The target is immunity protein 51 from Actinomycetes, or perhaps one domain of it; immunity proteins typically shield bacteria from toxins. The binder is a nanobody of 112 residues. Numbers simply count along each chain shown, not by an antibody numbering scheme.

Target sequence: MDGVEVAEIAPGEYSLSLAAGTTDVDDVISELGHEPNGYFWEGIVELLVRSEAPTLEGRFSSDPEAGAFYATSTDRNALDDLAVLLHAVAADGHRLRRLVKFAEANGFEFDD

Starting binder: EVQLVESGGGLVQAGGSLRLSCVASGITVSDYALAWYRQPPGNERDWVATILLHSPSYADSVKGRFTVSRDNAKNTLYLQMNSLEPEDTATYYCWDIQNNIWGQGTLVTVSS

Predicted complex (target, then binder):
């Protein structure tokens, strides 16, 4: 439930954050041969946008780090929508496995 | 316990319209990210539309013809399908993205 947060970081500027290594699915990420870092989660975000939420394309900038994934935007609504999708994946290991399988079947490479 | 029940499917001529309903219990549809998928005969489930907290998204094949919406008073998600084509023939499923719960589906058959 925790781990995905949207906050105003300057007037009219918002950030979505996910602290890597703090999710219910960290063990599943490792089991699949990936690292639970911000670069892995950037890949998950890209897959979610492509597959289920193309309306979000171009509405935020990604800024992954080893310890966290960040997205920034002046469009708070886009980040709120992204946060819902990301939280659902971070809370559900079966969902995560399906996304990673989808990525592998389509030649997607995570930068983790 | 979350349950989703689809209805409104049937046989329709090409060029016609149908409205599918997904009645929810155990969640409030206005607070949840929900989606429509469809499974053509003998094929995998394909994404149709997503409704997030602020934004809907549509698959390219249905954009401009299908509209997803909510009726909060009836706790129901709708899929309005216009200008139907034989390629739209499928069993249509409602999906609660956050709880990973699927409905049982409703069959739409579009005759040429």
């Amino acid at each position: 439930m925790d781990g995905v947060e949207v906050a105003e970081i300057a007037p009219g500027e918002y950030s979505l954050s996910l602290a890597a290594g703090t999710t219910d699915v960290d063990d599943v990420i490792s089991e699949l041969g990936h690292e639970p870092n911000g670069y892995f989660w950037e890949g998950i975000v890209e897959l979610l946008v492509r597959s289920e939420a193309p309306t979000l394309e171009g509405r935020f900038s990604s800024d992954p780090e080893a310890g966290a994934f960040y997205a920034t935007s002046t469009d708070r609504n886009a980040l709120d929508d992204l946060a819902v999708l990301l939280h659902a994946v971070a809370a559900d290991g079966h969902r995560l496995r399906r996304l990673v399988k989808f990525a592998e079947a389509n030649g997607f490479e995570f930068d983790d | 316990e979350v349950q989703l029940v689809e209805s409104g499917g049937g046989l329709v001529q090409a060029g016609g319209s149908l409205r599918l309903s997904c009645v929810a219990s155990g969640i409030t549809v206005s607070d949840y990210a929900l989606a429509w998928y469809r499974q053509p005969p003998g094929n995998e489930r394909d994404w149709v539309a997503t409704i997030l907290l602020h934004s809907p998204s549509y698959a390219d094949s249905v954009k401009g013809r299908f509209t997803v919406s909510r009726d909060n008073a009836k706790n129901t998600l709708y899929l309005q399908m216009n200008s139907l084509e034989p390629e739209d023939t499928a069993t249509y499923y409602c999906w609660d993205i956050q709880n990973n719960i699927w409905g049982q589906g409703t069959l739409v058959t579009v005759s040429s």

The target's site is mostly helical, with Ala53, Arg59 and Asp92 contributed by loops. Leu56, Val84, Leu85 and Ala88 give it a greasy patch. Around that patch stand the acids Glu52, Asp80, Asp81 and Asp92 and the bases Arg59, Arg95 and Arg98. The binder meets it with framework residue Trp47, with CDR2 (Thr50 to Ser57) and with CDR3 (Trp95 to Asn100). Both the structures and the effects on binding described here are computed estimates, and no experiment has tested them.

In the starting binder, CDR2 residue Leu53 rests against the target's Val84, and its backbone hydrogen-bonds to Asp81. In CDR3, Asn100 hydrogen-bonds to the target's Asp92. How's binding affected by L53F + N100S?

Negatively, by prediction, so the starting binder remains the running best. Phe53 and Ser100 keep all of those contacts in the model, but the binder's Trp95 no longer lies against the target's Arg95. That loss may contribute, though the two mutations can't be told apart.

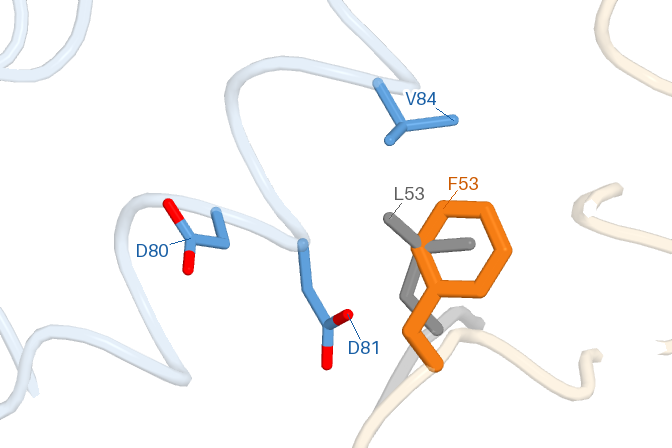
L53F, with the old side chain in gray, the new one in orange and the target's Asp80, Asp81 and Val84 in blue. Only one of the repeated predictions is pictured each time, with dashes for its possible hydrogen bonds; the text follows the consensus of the predictions, so the two can differ.

The binder's His54 lies against the target's Asn77 and Asp81 and makes a backbone hydrogen bond to Asp81. Pro56, also in CDR2, only grazes Thr55. Comment on whether H54S + P56E favours binding to the target.

It is predicted to disfavour binding, and the running best is unchanged. Ser54 gains a side-chain hydrogen bond to Asp81 but, being smaller, covers less of the target. Glu56 grazes Thr55 just as Pro56 did. Nearby, Ser55 loses its hydrogen bond to Arg59 and its backbone bond to Asp81, and Ser57 loses touch with Ala53. These losses probably outweigh the one gain.

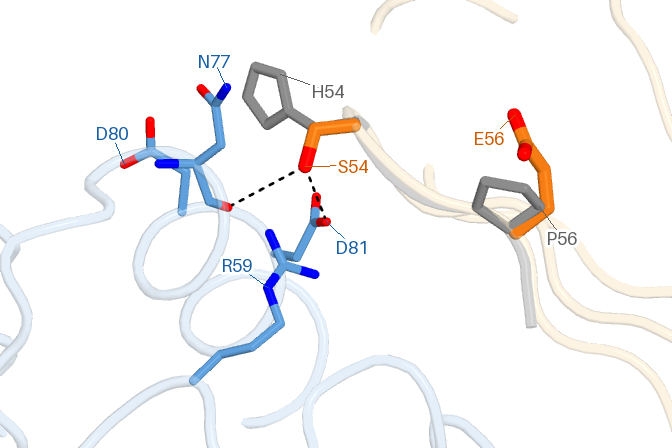
H54S + P56E, near the target's Arg59, Asn77, Asp80 and Asp81.

Ser55 of the binder touches the target's Thr55, hydrogen-bonds to Arg59 and Asp81 through its side chain, and reaches Asp81 again through its backbone. Pro56 still just grazes Thr55. Assess whether S55G + P56I damages binding to the target.

It doesn't; predicted binding improves, and both mutations enter the running best. The contacts don't explain why. Gly55, with no side chain, keeps only the backbone bond to Asp81, and Ile56 meets Thr55 as lightly as proline did. This step alone can't divide the credit.

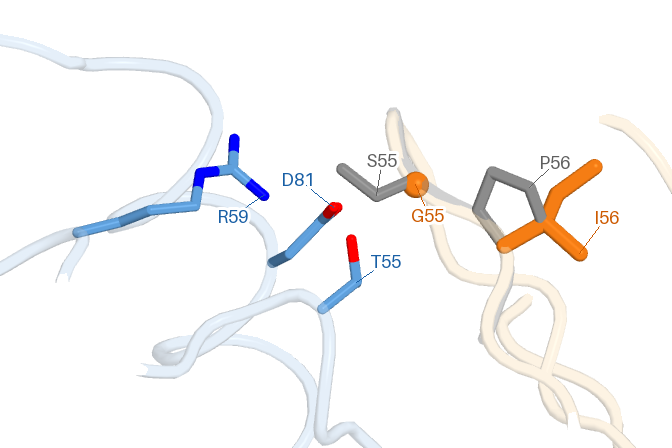
S55G + P56I, with the target's Thr55, Arg59 and Asp81.

In the running best, Leu52 lies against the target's Asp81 and Leu85, next to Leu53 with its contact to Val84 and backbone bond to Asp81. What does L52I + L53Y do to binding?

It weakens predicted binding severely, so neither mutation is kept. The model finds no dependable placement for this binder, which leaves no new contacts to read. Isoleucine's different shape or tyrosine's bulk and polar hydroxyl may fit poorly, but the pair hides which matters.

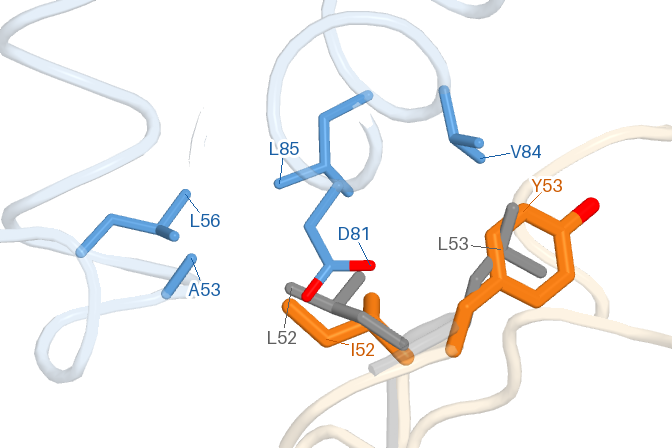
L52I + L53Y, around the target's Ala53, Leu56, Asp81, Val84 and Leu85.

Gln98, in CDR3, rests against the target's Val84. How's predicted binding affected by Q98F, which puts a large aromatic ring there?

Negatively, and by a wide margin; Gln98 stays. Again the model settles on no reliable pose. Phenylalanine is greasy like Val84, so the likelier problem is its size, though without a trusted pose that remains a guess.

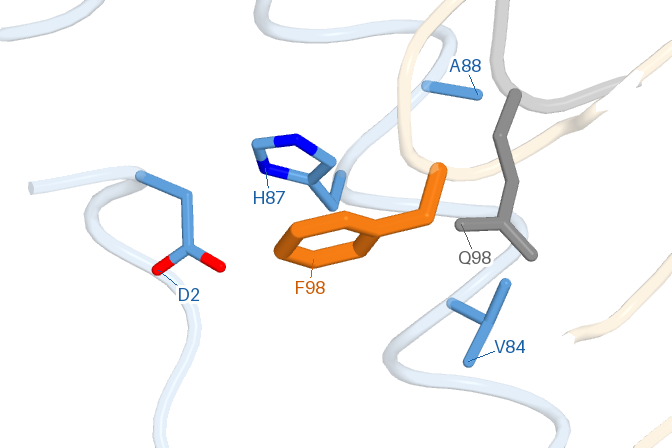
Q98F, with the target's Asp2, Val84, His87 and Ala88.

Leu52 still covers Asp81 and Leu85 on the target, while Ile56 skims Thr55. Comment on whether L52Q + I56V favours binding.

It strongly disfavours binding in the prediction, and the running best stands. No trustworthy pose emerges. Glutamine is polar where leucine met greasy Leu85, a plausible cause, but I56V came along with it and can't be ruled out.

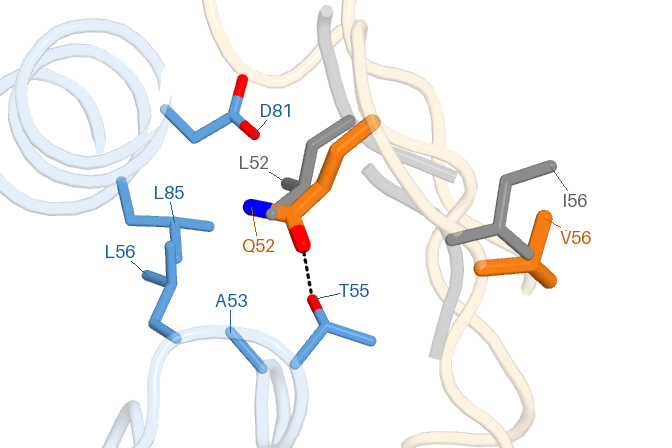
L52Q + I56V, near the target's Ala53, Thr55, Leu56, Asp81 and Leu85.

Leu53 contacts the target's Val84 and holds Asp81 through its backbone. Assess whether L53V, a modest trim, damages binding to the target.

It does; predicted binding suffers heavily, and Leu53 is retained. Val53 merely brushes Asp81, losing both the backbone bond and the contact with Val84. The shorter side chain probably reaches less far, though so large a drop isn't fully explained by these contacts.

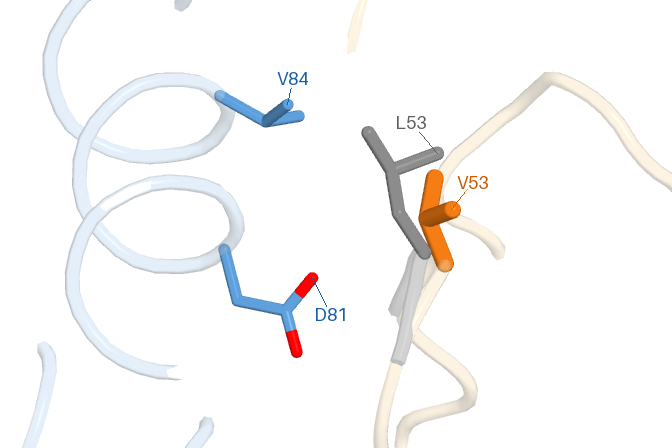
L53V, with the target's Asp81 and Val84.

Asn100 hydrogen-bonds to the target's Asp92, an acid with the bases Arg95 and Arg98 nearby. What does N100D do to binding?

It strengthens binding, according to the prediction, and Asp100 joins the running best. The new acid forms a salt bridge with the target's Arg98, although it also sits near the like-charged Asp92. Attraction to the arginine likely outweighs that repulsion. With only one mutation in this step, the gain belongs to it.

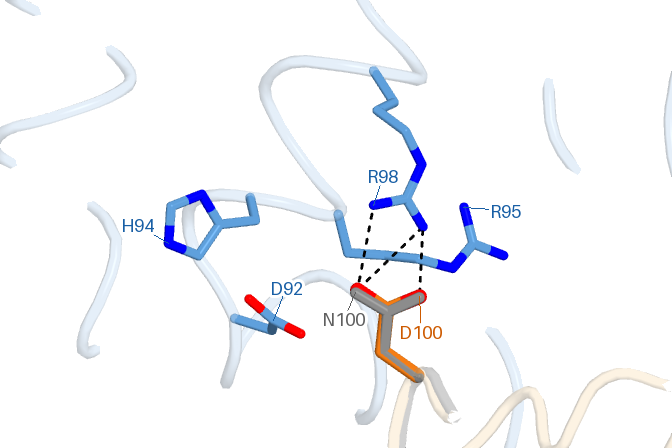
N100D, among the target's Asp92, His94, Arg95 and Arg98.

Ile56 does little more than skim the target's Thr55. How's binding affected by I56P, which restores the starting residue?

Negatively, the model predicts, so isoleucine stays. Pro56 meets Thr55 just as faintly. Elsewhere, the binder's Ile97 gains a backbone hydrogen bond to the target's Arg95, while Gly55 loses its backbone bond to Asp81. That loss may matter. In this version of the binder, at least, Ile56 is worth having.

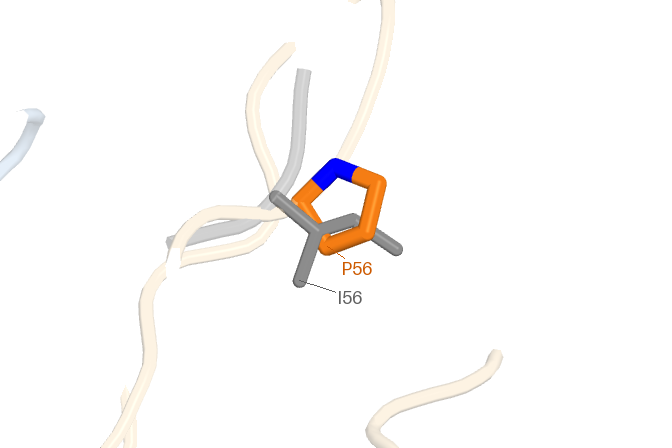
I56P, where no target residue lies close enough to be drawn.

Ser57 lies against the target's Ala53 and Pro54, and its side chain hydrogen-bonds to Thr55, including Thr55's backbone. In CDR3, Ile97 covers Leu85. Comment on whether S57M + I97F favours binding to the target.

It disfavours binding, with a large predicted loss, and the running best is unchanged. The model offers no pose worth reading. Methionine can't replace serine's hydroxyl in those hydrogen bonds, and phenylalanine is bulkier than isoleucine; either could be at fault.

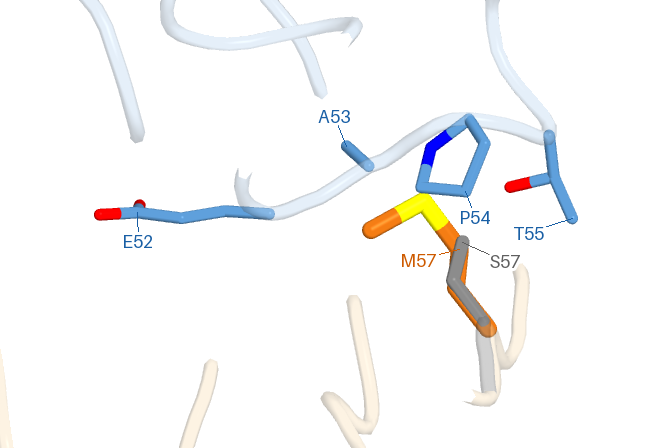
S57M, laid onto the earlier design's pose, with the target's Glu52, Ala53, Pro54 and Thr55.

Leu53 touches Val84 and bonds to Asp81 through its backbone; Ile56 grazes Thr55. Assess whether L53R + I56V damages binding.

It does; the predicted drop is large, and both mutations are discarded. Arg53 keeps the backbone bond to the target's Asp81 but leaves Val84, and Val56 grazes Thr55 as before. Ile97 gains a backbone bond to Arg95, and Gly55 loses its own to Asp81. A charged side chain is probably a poor partner for Val84, but the pair leaves this unproven.

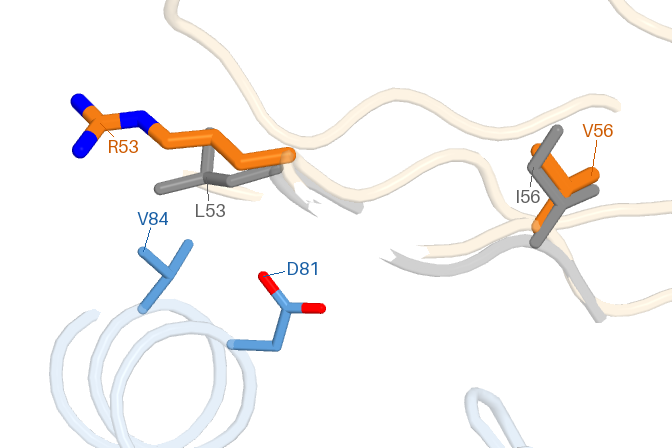
L53R + I56V, with the target's Asp81 and Val84.

Thr50's side chain hydrogen-bonds to the backbone of the target's Glu52, and Leu52 lies against Asp81 and Leu85. What does T50W + L52F do to predicted binding?

It weakens it greatly, so the running best holds. No reliable pose results. Two large aromatic rings replace two smaller side chains, and crowding is a reasonable suspicion, with no way to say which ring is worse.

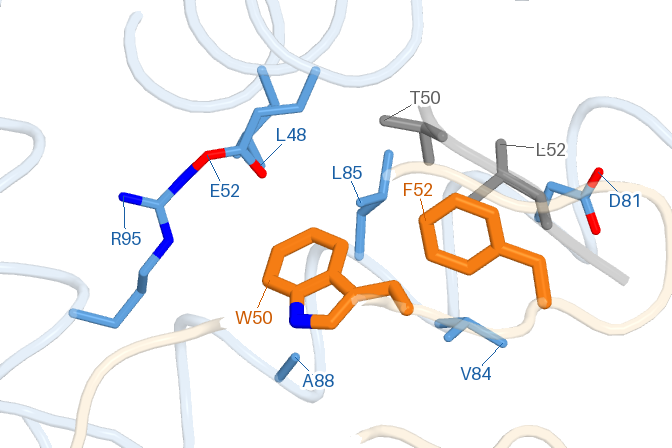
T50W + L52F, around target residues including Glu52, Asp81, Val84, Leu85 and Arg95.

Leu52 and Leu53 sit side by side, the first over Asp81 and Leu85, the second over Val84. How's binding affected by L52K + L53Y?

Negatively, and the predicted loss is large; both leucines remain. The model can't place the binder with confidence. Lysine might have been drawn to the target's Asp81, but its charge suits greasy Leu85 badly, which may be part of the trouble.

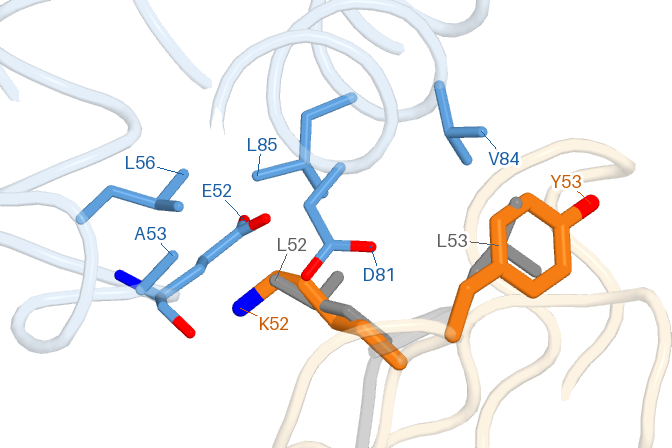
L52K + L53Y, laid onto the earlier design's pose, with target residues including Asp81, Val84 and Leu85.

Leu52 keeps its place against Asp81 and Leu85. Comment on whether L52N, made alone, favours binding to the target.

It is predicted to disfavour binding strongly, and leucine stays. No dependable pose appears, but here no second mutation shares the blame. Asparagine is shorter and polar, so it probably can't supply leucine's greasy cover.

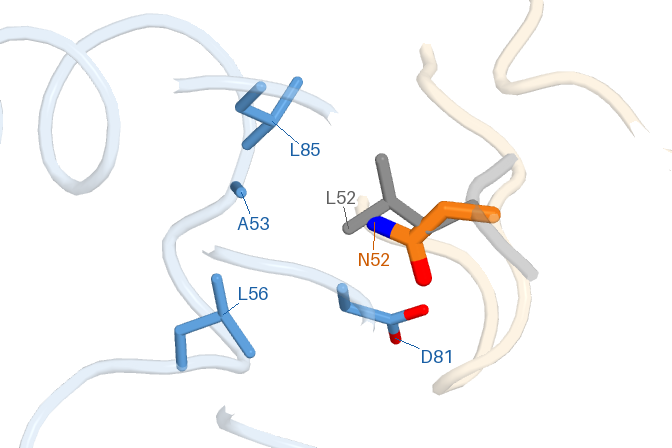
L52N, laid onto the earlier design's pose, with the target's Ala53, Leu56, Asp81 and Leu85.

Leu53 rests on Val84 and bonds to Asp81 through its backbone, as Gly55 also does. Assess whether L53P + G55S damages binding to the target.

It doesn't; predicted binding improves, and both mutations are carried forward. Pro53 only skims Asp81 and Val84. Ser55, the starting residue restored, keeps the backbone bond to Asp81 and adds one from its side chain, while Ile97 gains a backbone bond to the target's Arg95. The added hydrogen bonds may compensate for the thinner contact at 53, but the pair shares the credit.

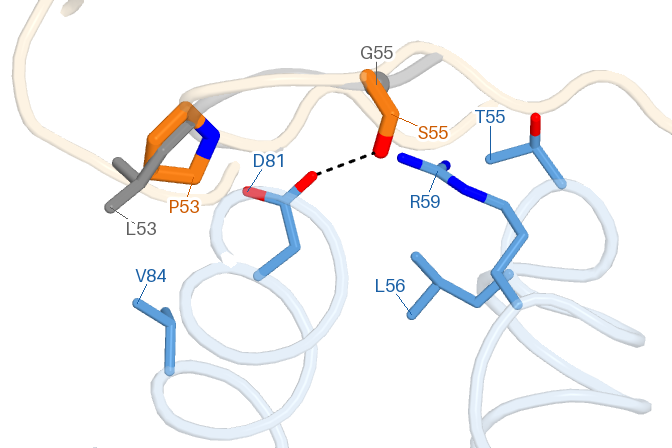
L53P + G55S, near the target's Thr55, Leu56, Arg59, Asp81 and Val84.

Leu52 again covers the target's Asp81 and Leu85. What does L52R, a long and positively charged replacement, do to binding?

It weakens predicted binding severely, and the running best is kept. The model yields no reliable pose. Having Asp81 nearby evidently doesn't rescue arginine; losing a greasy partner for Leu85 is the likely cost.

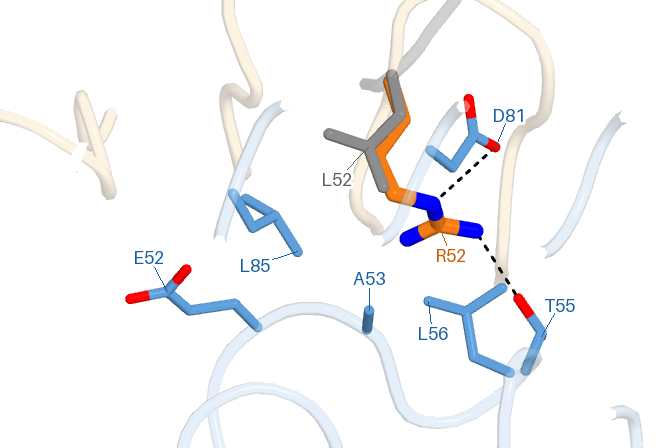
L52R, with target residues including Glu52, Leu56, Asp81 and Leu85.

Thr50 hydrogen-bonds through its side chain to the backbone of the target's Glu52. How's binding affected by T50D?

Negatively, with a large predicted loss, so threonine stays. Asp50 does form a salt bridge with the target's Arg95, but it sits close to the like-charged Glu52. Ser55 also loses its backbone bond to Asp81, and Ser57 its contacts with Ala53 and Pro54. Repulsion from Glu52 may underlie the damage.

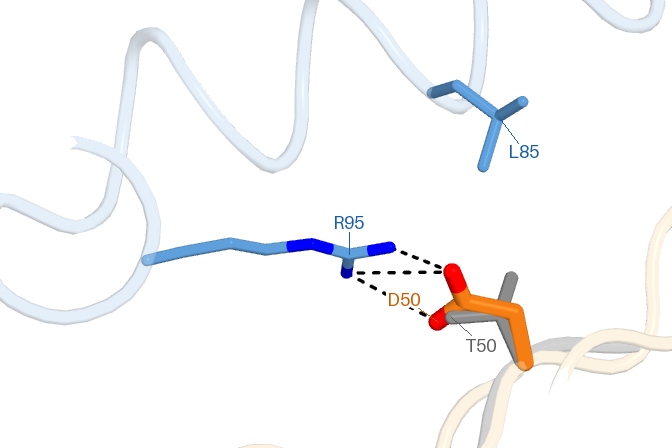
T50D, with the old binder laid onto the new pose, and the target's Leu85 and Arg95.

Asp100 forms a salt bridge with the target's Arg98 and lies against Arg95, with Asp92 close by. Comment on whether D100E, which keeps the charge and adds length, favours binding.

It disfavours binding, and the predicted loss is large; Asp100 stays. Glu100 keeps the salt bridge and the contact with Arg95 but now also presses against the like-charged Asp92. Gln98 gains contact with Ala88, while Ile97 loses its backbone bond to Arg95. The longer acid's closeness to Asp92 may be the cost.

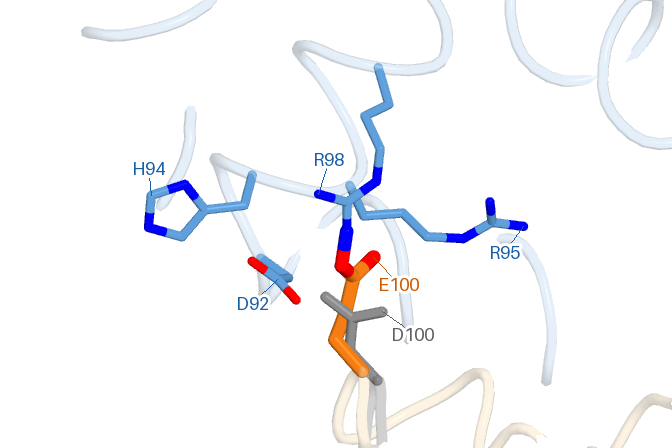
D100E, among the target's Asp92, His94, Arg95 and Arg98.

The running best is now the overall best. It differs from the starting binder by L53P + P56I + N100D, Ser55 having gone to glycine and back, and it is predicted to bind far better.

Final binder: EVQLVESGGGLVQAGGSLRLSCVASGITVSDYALAWYRQPPGNERDWVATILPHSISYADSVKGRFTVSRDNAKNTLYLQMNSLEPEDTATYYCWDIQNDIWGQGTLVTVSS

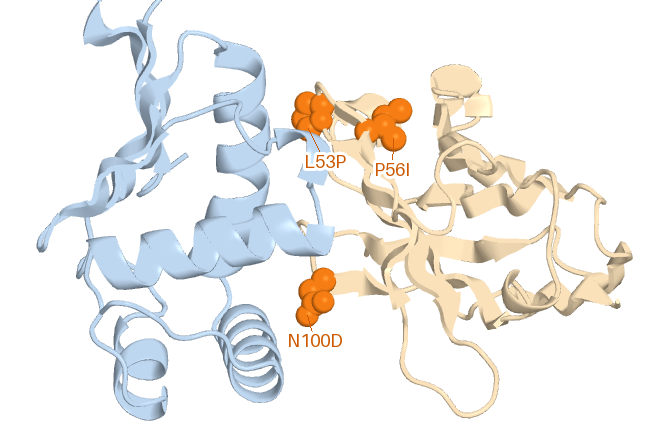
The whole final complex, target in pale blue and binder in pale orange, with the side chains that differ from the start as orange spheres.

What, then, does this target want from a binder? The predictions favor leucine at 52, set against Asp81 and Leu85. All six replacements tried there are predicted to be far worse, and asparagine and arginine fail without a partner to blame. At 100 they favor a short acid that pairs with Arg98: aspartate beats asparagine, while glutamate, just one carbon longer, loses badly.

At 50, a small, uncharged side chain that can hydrogen-bond to Glu52's backbone looks best, and an acid there should be avoided. At 98, glutamine is preferred to phenylalanine. At 56, isoleucine beats proline when tested alone, though the contacts don't show why.

Other positions call for more caution. At 53, valine alone is costly, and the phenylalanine, tyrosine and arginine pairs all lose; proline succeeds, but only alongside G55S. At 55, glycine and serine each arrive in a winning pair, so the backbone bond to Asp81 may matter more than the side chain. His54, Ser57 and Ile97 make useful-looking contacts, but each was changed only in a losing pair. Trp47 and Trp95 lie against the target in the final model and were never varied, so their worth is still an open question.